# Mutating a nanobody against a Gimesia glycosyl transferase

The nanobody covers a mixed surface on its target, a family 2 glycosyl transferase from Gimesia. Strands offer tyrosines, leucines and accessible backbone, while nearby helices and loops add hydrophobic and charged side chains. Every structure here is modelled, and each effect on binding comes from a calculation rather than an experiment.

Target sequence: MKELCIIVVSWNRPHFLQQTLASIQLKREGLETETYVVDNGSDQDTQTVIRNTDWLTGYLLLDRNYGINAALERILPVDYVNRFSHILISDADMVYQRPFSLAINLLRHYSNFGAVSYQHSPEHIALGEFEDGPETWQRKQSERGCSLILETTRLEQMRPLPIDNLKDFDWWVCRDSPHSLQSRGEQIAVLPGGAHHLGWRNGDSTWQTSETPEFESYKR

Starting nanobody: QVQLVETGGGLVQPGGSLRLSCTASGFTFNDYYMNWVRQAPGKGLEWLSLIEKDSSETSYADSVKGRFTISRDNAKNTLYLQMNSLQPDDTAVYFCARSDLGGKGLIGRALDHWGQGTQVTVSS

Predicted structure:
């Protein structure tokens, strides 16, 4: 069984995607991993970045933007629950600054966390701080879904994901699923400075179709 | 009814060559990406290659890059795999499979219809 399945959801930002993939290649070091990209109907420049990233285990090029939940349902590897202990779901604008092993070790050592985020967002209130290894972490009830690491068995319990996009992926995981973190009395552990979030435009959507005008008011 | 039928398998000596064919029926062949996948005895499935709908681009697994060539003839609804420099480790059942999406690797939900396979045996 490998340790980490890495899935990047991509839409129309080839330079951000390139930096994200480069940082993933570095920060997965020391883990047995596979890395996949699902592309939500991007332009040719973005698809060229994906095709030219030779170290990817696989990728899937969708014909339009279906949103994050539908993209995830399409890319998940066959039998991933039995092949990987953990999964990272990442947006294509995250430059990772810390090893992913920190998240896996934390989830193995603490039973009260159902997921880890390398994104810190001030609008999601911290309930406290704690030390684990060399890092200071925050405890939260929710966080943005742009960088979530959790056990594969936990993600599977929340599937099928709501592919009509009426429920945001991050709120589905944290609150809205019948098997959400909150429904199980679990929290999310957040590593401030775990990643640089390049595309922090509120309302930017990776699931917008290529024939729809760019949304300025939506982010997941 | 969607049908994919592989032919051209057989026994070949190490270093030899073989050309596989996959004939498609029951769907619009030109609307689909086509793939080759193999399964060696007692092993899991191994994705080998994909070709774009119009043959404009191809991709290969590292294990076969430079030795195998995927091609298609949309007028004949036929997919091909030219296999050169065959070795005993290439012994497998070879499948063609279609997908409505471009990609790389064995993503089971992307490959929605498969042929029944053709046996290739590389042995002296």
């Amino acid at each position: 069984m490998k340790e980490l399945c890495i899935i990047v959801v991509s839409w129309n930002r080839p330079h951000f995607l390139q930096q994200t993939l480069a940082s993933i290649q570095l920060k997965r070091e020391g883990l047995e991993t596979e890395t996949y990209v699902v592309d939500n109907g991007s332009d040719q420049d973005t698809q060229t970045v994906i095709r030219n990233t030779d170290w990817l285990t696989g990728y899937l090029l969708l014909d339009r933007n279906y949103g994050i939940n539908a993209a995830l349902e399409r890319i998940l590897p066959v039998d991933y629950v039995n092949r990987f202990s953990h999964i990272l779901i990442s947006d294509a604008d995250m430059v990772y600054q810390r090893p992913f092993s920190l998240a896996i070790n934390l989830l193995r050592h603490y039973s009260n966390f159902g997921a880890v985020s390398y994104q810190h967002s001030p609008e999601h209130i911290a309930l406290g701080e704690f030390e684990d290894g060399p890092e200071t972490w925050q405890r939260k009830q929710s966080e943005r879904g742009c960088s979530l690491i959790l056990e594969t068995t936990r993600l599977e319990q929340m599937r099928p994901l709501p592919i009509d996009n009426l429920k945001d992926f991050d709120w589905w995981v944290c609150r809205d699923s019948p098997h959400s973190l909150q429904s199980r009395g679990e929290q999310i552990a957040v590593l401030p400075g775990g990643a640089h979030h390049l595309g922090w435009r509120n309302g930017d959507s990776t699931w917008q179709t290529s024939e729809t005008p760019e949304f300025e008011s939506y982010k997941r | 009814q969607v049908q994919l039928v592989e032919t051209g398998g057989g026994l070949v000596q190490p270093g030899g060559s073989l050309r596989l064919s996959c004939t498609a029926s029951g769907f619009t062949f030109n609307d689909y990406y086509m793939n080759w996948v193999r399964q060696a005895p007692g092993k899991g499935l191994e994705w080998l290659s994909l070709i774009e709908k119009d043959s404009s681009e191809t991709s290969y697994a590292d294990s076969v890059k430079g030795r195998f060539t995927i091609s298609r003839d949309n007028a004949k609804n036929t997919l091909y795999l030219q296999m050169n420099s065959l070795q005993p480790d290439d012994t497998a059942v070879y499948f063609c499979a279609r997908s409505d999406l471009g990609g790389k690797g064995l993503i089971g939900r992307a490959l929605d219809h498969w042929g029944q396979g053709t046996q290739v045996t590389v042995s002296s």

Numbering runs sequentially along each chain and follows no antibody scheme. Positions 101 to 110 belong to the binder's CDR3 loop. At the start, this loop lies against target Y59 through L62 and reaches E73 and I75, while binder E52 in CDR2 forms a salt bridge with target R51. Each mutant is compared with its parent, the best design so far.

## G102A

Q: What does adding a methyl group with G102A do?

A: It is predicted to boost binding. Alanine keeps glycine's backbone hydrogen bond to target L61 and also rests against that leucine, a nonpolar contact that may explain the gain. This mutant becomes the parent.

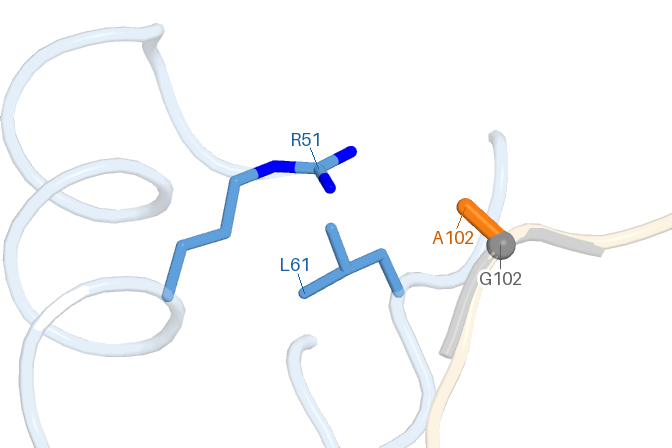
G102A beside target R51 and L61, with the old side chain gray, the new one orange and target residues blue. In every panel, a dashed line is a polar contact in that particular model; the text goes by what most predictions agree on, which may be fewer bonds.

## L101D

Q: How does L101D, which exchanges leucine for an acid, fare?

A: The mutant is predicted to bind far more weakly. Leucine lies against target L60, L62 and D63, whereas the aspartate mutant cannot be placed reliably. A negative charge probably suits neither the leucines nor the acidic D63.

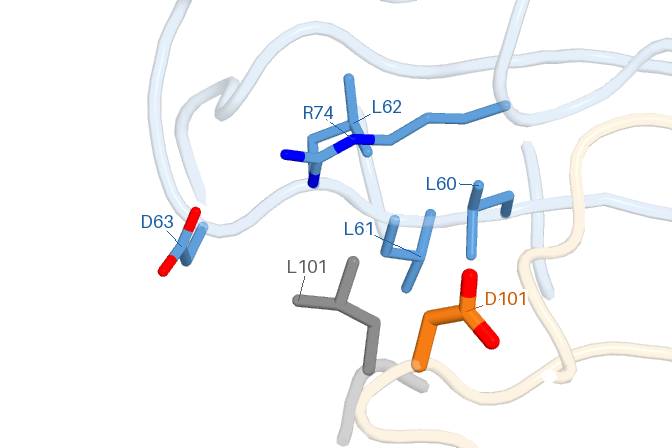
L101D overlaid on the parent's pose, with target L60, L62 and D63.

## L101Y

Q: What about an aromatic ring there, L101Y?

A: The modelled interaction gets stronger. Tyrosine retains the contacts with target L60, L62 and D63 and adds a hydrogen bond to Y66, plausibly by pairing a nonpolar ring with a polar tip. Binder R109 gains a backbone hydrogen bond to target R74, although A102 loses its packing against L61. L101Y is carried forward.

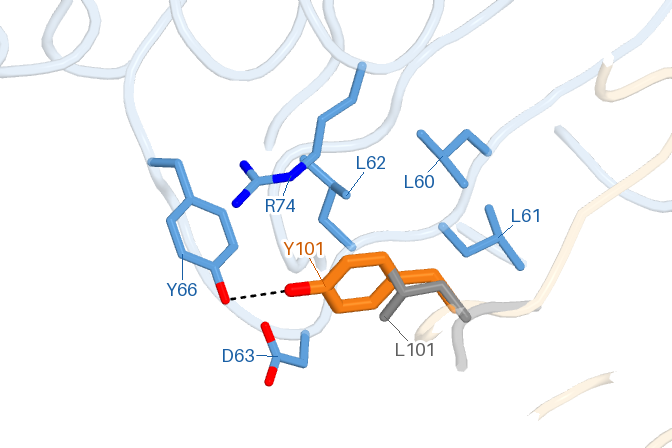
L101Y among target L60, L62, D63 and Y66.

## I107D

Q: What follows when I107D replaces a branched hydrocarbon with a charge?

A: Predicted binding is much worse. In the current parent, isoleucine sits against target P77 and shares a backbone hydrogen bond with V78. Aspartate yields no dependable arrangement, perhaps because shedding its water is costly in this nonpolar setting.

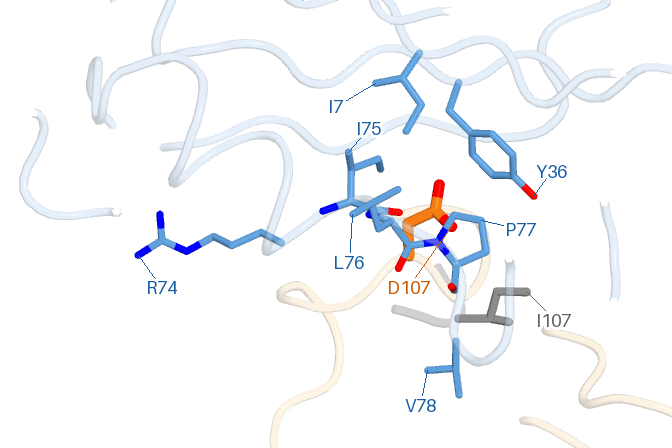
I107D overlaid on the parent's pose, near target I75, P77 and V78.

## I107E

Q: How does the longer acid of I107E compare with the parent?

A: It too is predicted to diminish binding sharply. The pose is again uncertain, and extra reach apparently cannot replace isoleucine's fit against target P77. Isoleucine stays.

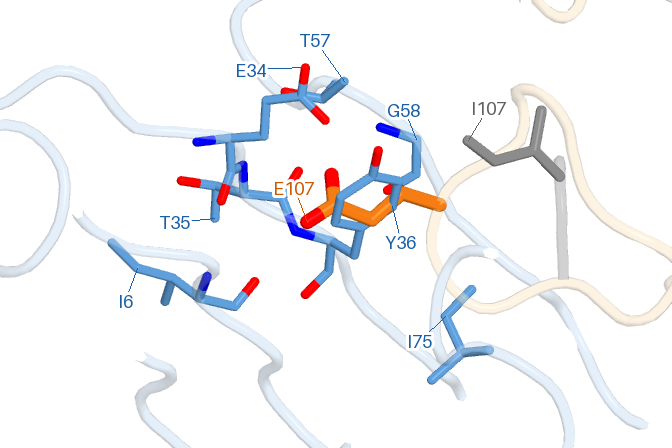
I107E overlaid on the parent's pose, with target Y36, T57 and I75.

## G103F

Q: What happens when G103F puts a ring in place of glycine?

A: The modelled interaction gets far weaker. Glycine only grazes target Y59 and L60, and phenylalanine settles against L60. Binder Y101 and L106 gain contacts too, but I107 leaves target P77, and R109 and A110 lose their backbone hydrogen bonds to R74. The ring seems to fit at the expense of the rest of the loop.

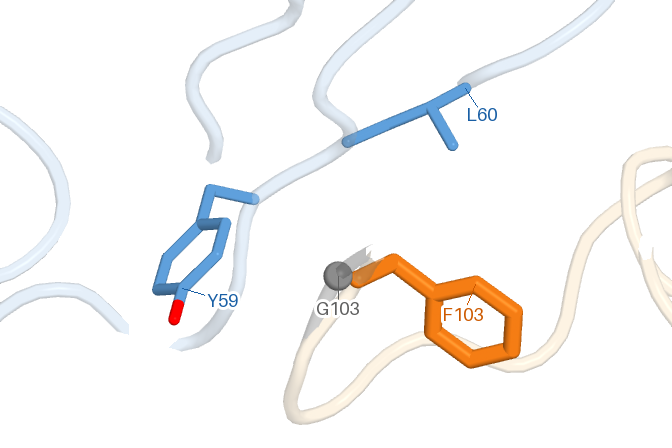
G103F next to target Y59 and L60.

## G108Y

Q: How does another glycine respond to a ring, in G108Y?

A: This mutant is predicted to bind much worse. Glycine skims target R74 and L76 through V78, while tyrosine presses against V78. Binder E52 and K104 gain polar contacts, but L106 loses target L60, I107 loses its packing against P77, and R109 loses its backbone bond to R74. The added bulk probably displaces the loop.

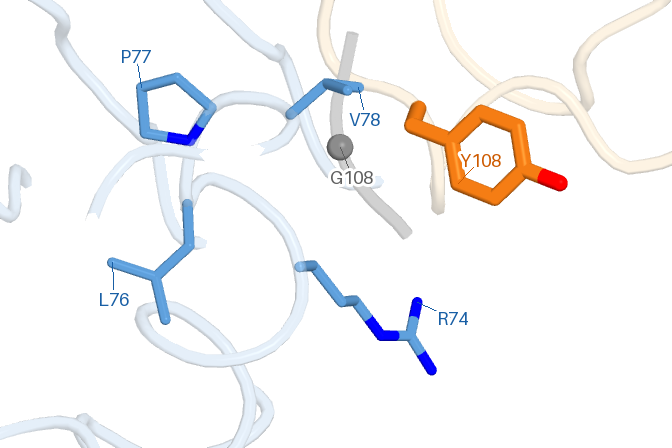
G108Y with target R74, L76, P77 and V78.

## L106F

Q: What is the effect of enlarging a hydrophobic side chain with L106F?

A: Predicted binding is essentially unchanged. Phenylalanine keeps leucine's contact with target L60 and reaches I75, and binder Y101 picks up target R74. However, I107 slips off target P77, so gains and losses may cancel. The parent keeps leucine.

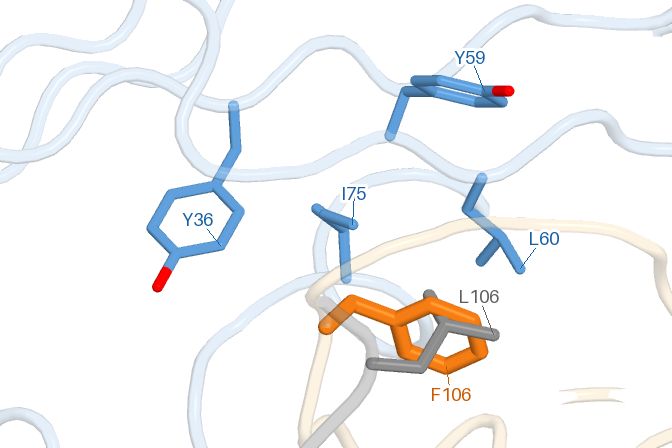
L106F among target Y36, Y59, L60 and I75.

## G108M

Q: What does the flexible side chain of G108M bring?

A: It is predicted to diminish binding greatly. Glycine's light touch near target P77 gives way to a complex that cannot be modelled with confidence. Together with G108Y, this suggests a need for glycine's small size or backbone freedom.

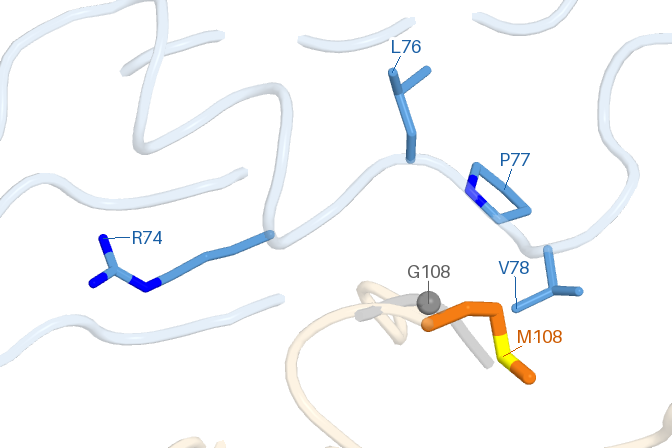
G108M overlaid on the parent's pose, near target R74, L76, P77 and V78.

## L106W

Q: How does the largest aromatic side chain fare in L106W?

A: The mutant is predicted to bind far more weakly. Tryptophan keeps target L60, adds Y36 and I75, and hydrogen-bonds to the I75 backbone. Despite further gains nearby, binder I107 loses target P77, and the backbone bonds from R109 and A110 to R74 vanish. Those bonds survive in L106F, so their loss may explain the difference.

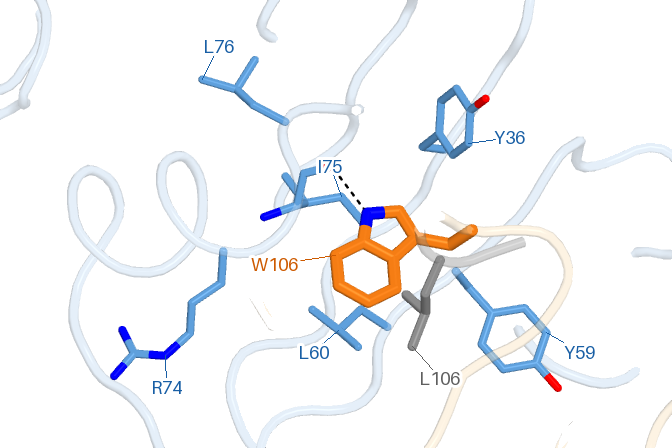
L106W beside target Y36, L60, R74 and I75.

## A102Y

Q: What comes of growing the new alanine into tyrosine, A102Y?

A: The mutant is predicted to bind much more tightly. The backbone hydrogen bond to target L61 persists, and the ring now lies against R51 and Y59, whose flat groups likely make good partners for it. Binder framework residue L45 also gains a backbone hydrogen bond to target R83. A102Y joins L101Y in the parent.

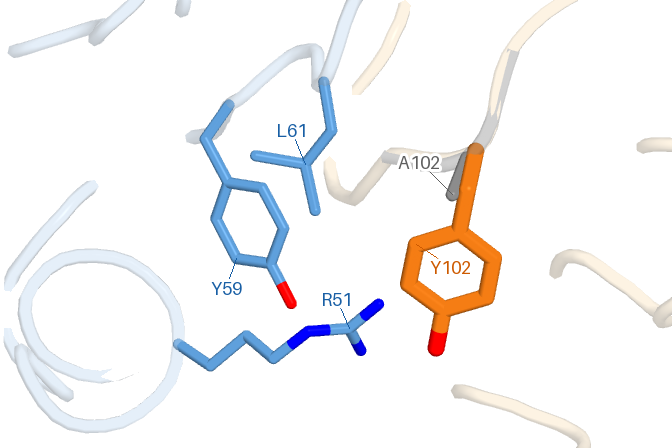
A102Y with target R51, Y59 and L61.

## A110D

Q: How does A110D, which adds a carboxylate, change things?

A: The modelled interaction becomes much weaker. Alanine nestles against target L60 and R74 and bonds to the R74 backbone, while aspartate keeps only L60. Binder R109 gains a salt bridge with target E73 but loses its own bond to R74. A close backbone fit seems to matter more than offering that arginine an opposite charge.

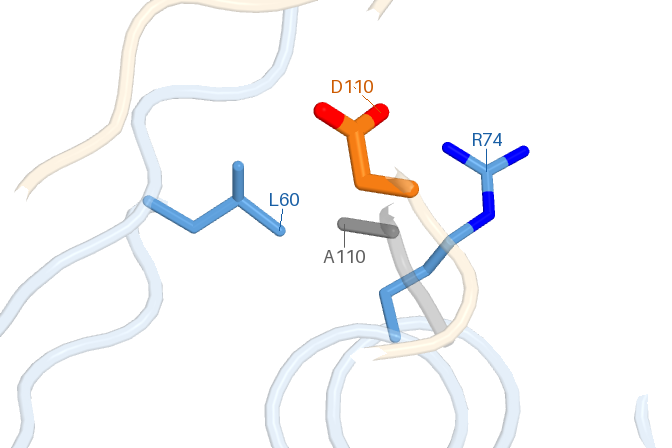
A110D beside target L60 and R74.

## K104Y

Q: What does trading lysine for tyrosine, K104Y, do?

A: It is predicted to diminish binding sharply. Both residues rest against target Y59 and hydrogen-bond to its backbone. Binder Y102 gains packing with target L61, and binder L45 loses its bond to R83, but these small shifts do not readily explain so large a drop.

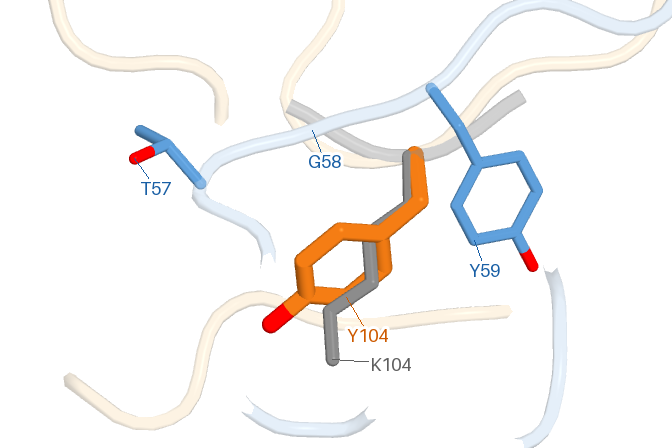
K104Y near target T57, G58 and Y59.

## R109W

Q: What results when R109W swaps a positive charge for a bulky ring?

A: The mutant is predicted to bind far worse. Arginine bonds to the backbone of target R74, though it sits near the like charge of R159. Tryptophan merely brushes target E73 and R74, and binder I107 loses both P77 and V78. Any relief from repulsion appears to be outweighed.

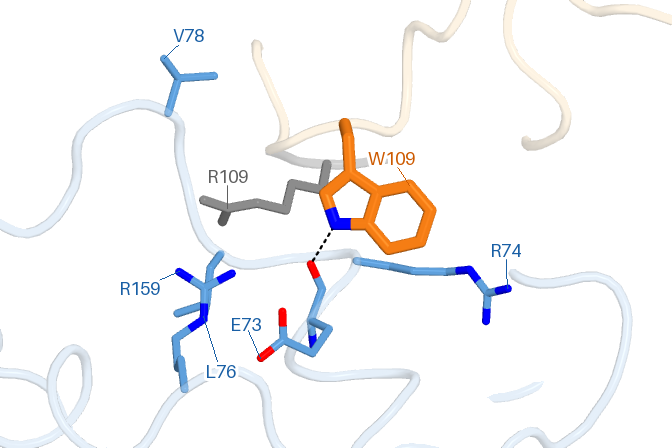
R109W with target E73, R74, V78 and R159.

## G105L

Q: How does the loop respond to leucine in G105L?

A: Predicted binding falls steeply. Glycine makes only glancing contact with target Y36, T57 and G58, and the mutant has no well-defined placement. Leucine may crowd this spot or hinder the loop's turn.

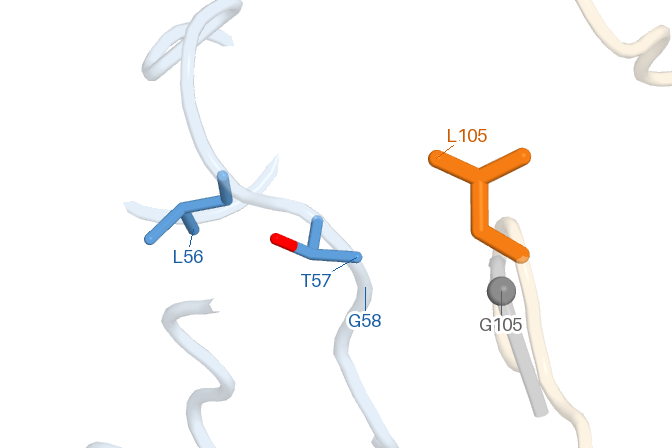
G105L overlaid on the parent's pose, near target L56, T57 and G58.

## L106D

Q: What happens when L106D introduces an acid?

A: The modelled interaction gets far weaker. Aspartate gives up leucine's contact with target L60 for P77 and a salt bridge with R83, while binder I107 moves from P77 and V78 to L60. The ion pair apparently does not repay this rearrangement.

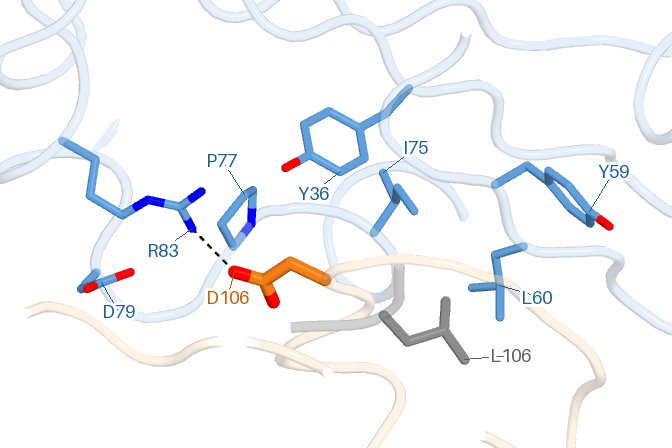
L106D among target L60, P77 and R83.

## L106P

Q: What does constraining the backbone with L106P do?

A: The mutant is predicted to bind much more weakly. Proline touches target Y36 instead of L60, and binder I107 and L45 lose contacts with target P77 and R83, respectively. Its short, rigid ring may distort the loop.

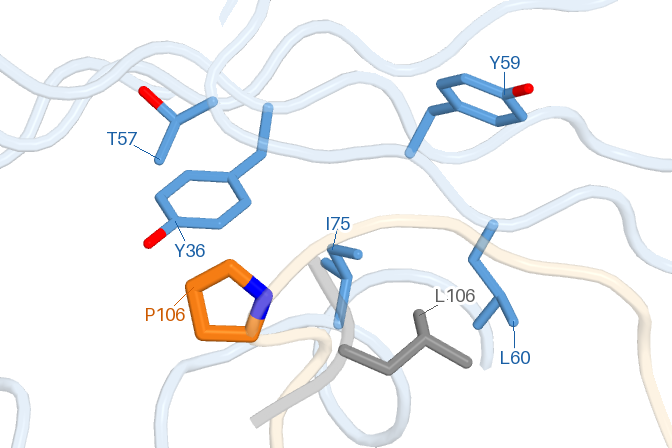
L106P with target Y36, Y59 and L60.

## What this target wants from a binder

The best design is the A102Y mutant. It differs from the start by L101Y and G102Y and is predicted to bind far more tightly, with a confidently modelled interface.

Final nanobody: QVQLVETGGGLVQPGGSLRLSCTASGFTFNDYYMNWVRQAPGKGLEWLSLIEKDSSETSYADSVKGRFTISRDNAKNTLYLQMNSLQPDDTAVYFCARSDYYGKGLIGRALDHWGQGTQVTVSS

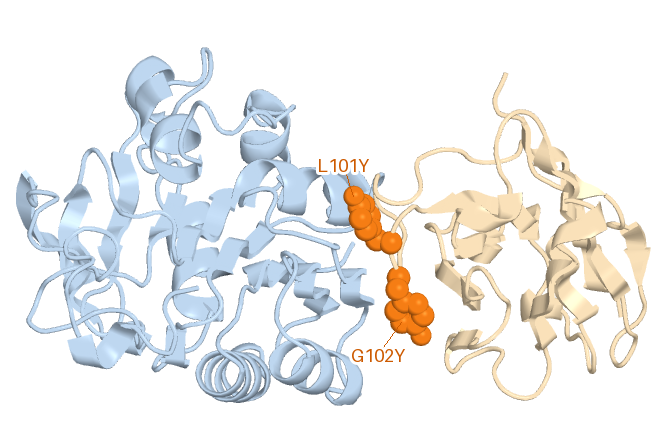
The final complex, with the target pale blue, the binder pale orange and side chains that differ from the start as orange spheres.

The predictions favor a CDR3 held by backbone hydrogen bonds: binder Y102 and K104 to target L61 and Y59, binder I107 to target V78, and binder R109 and A110 to target R74. Tyrosine is favored at 101, where it meets target L62, D63 and Y66, and at 102, against target R51 and Y59. Position 106 suits leucine or phenylalanine against target L60, and 107 suits hydrophobic isoleucine against P77.

They also favor keeping glycine at 103, 105 and 108, a small alanine at 110, and K104 and R109, although few alternatives are sampled at these positions. They disfavor acids at 101, 106, 107 and 110, as well as tryptophan or proline at 106. Extra bulk appears to help only where the rest of the loop keeps its hold.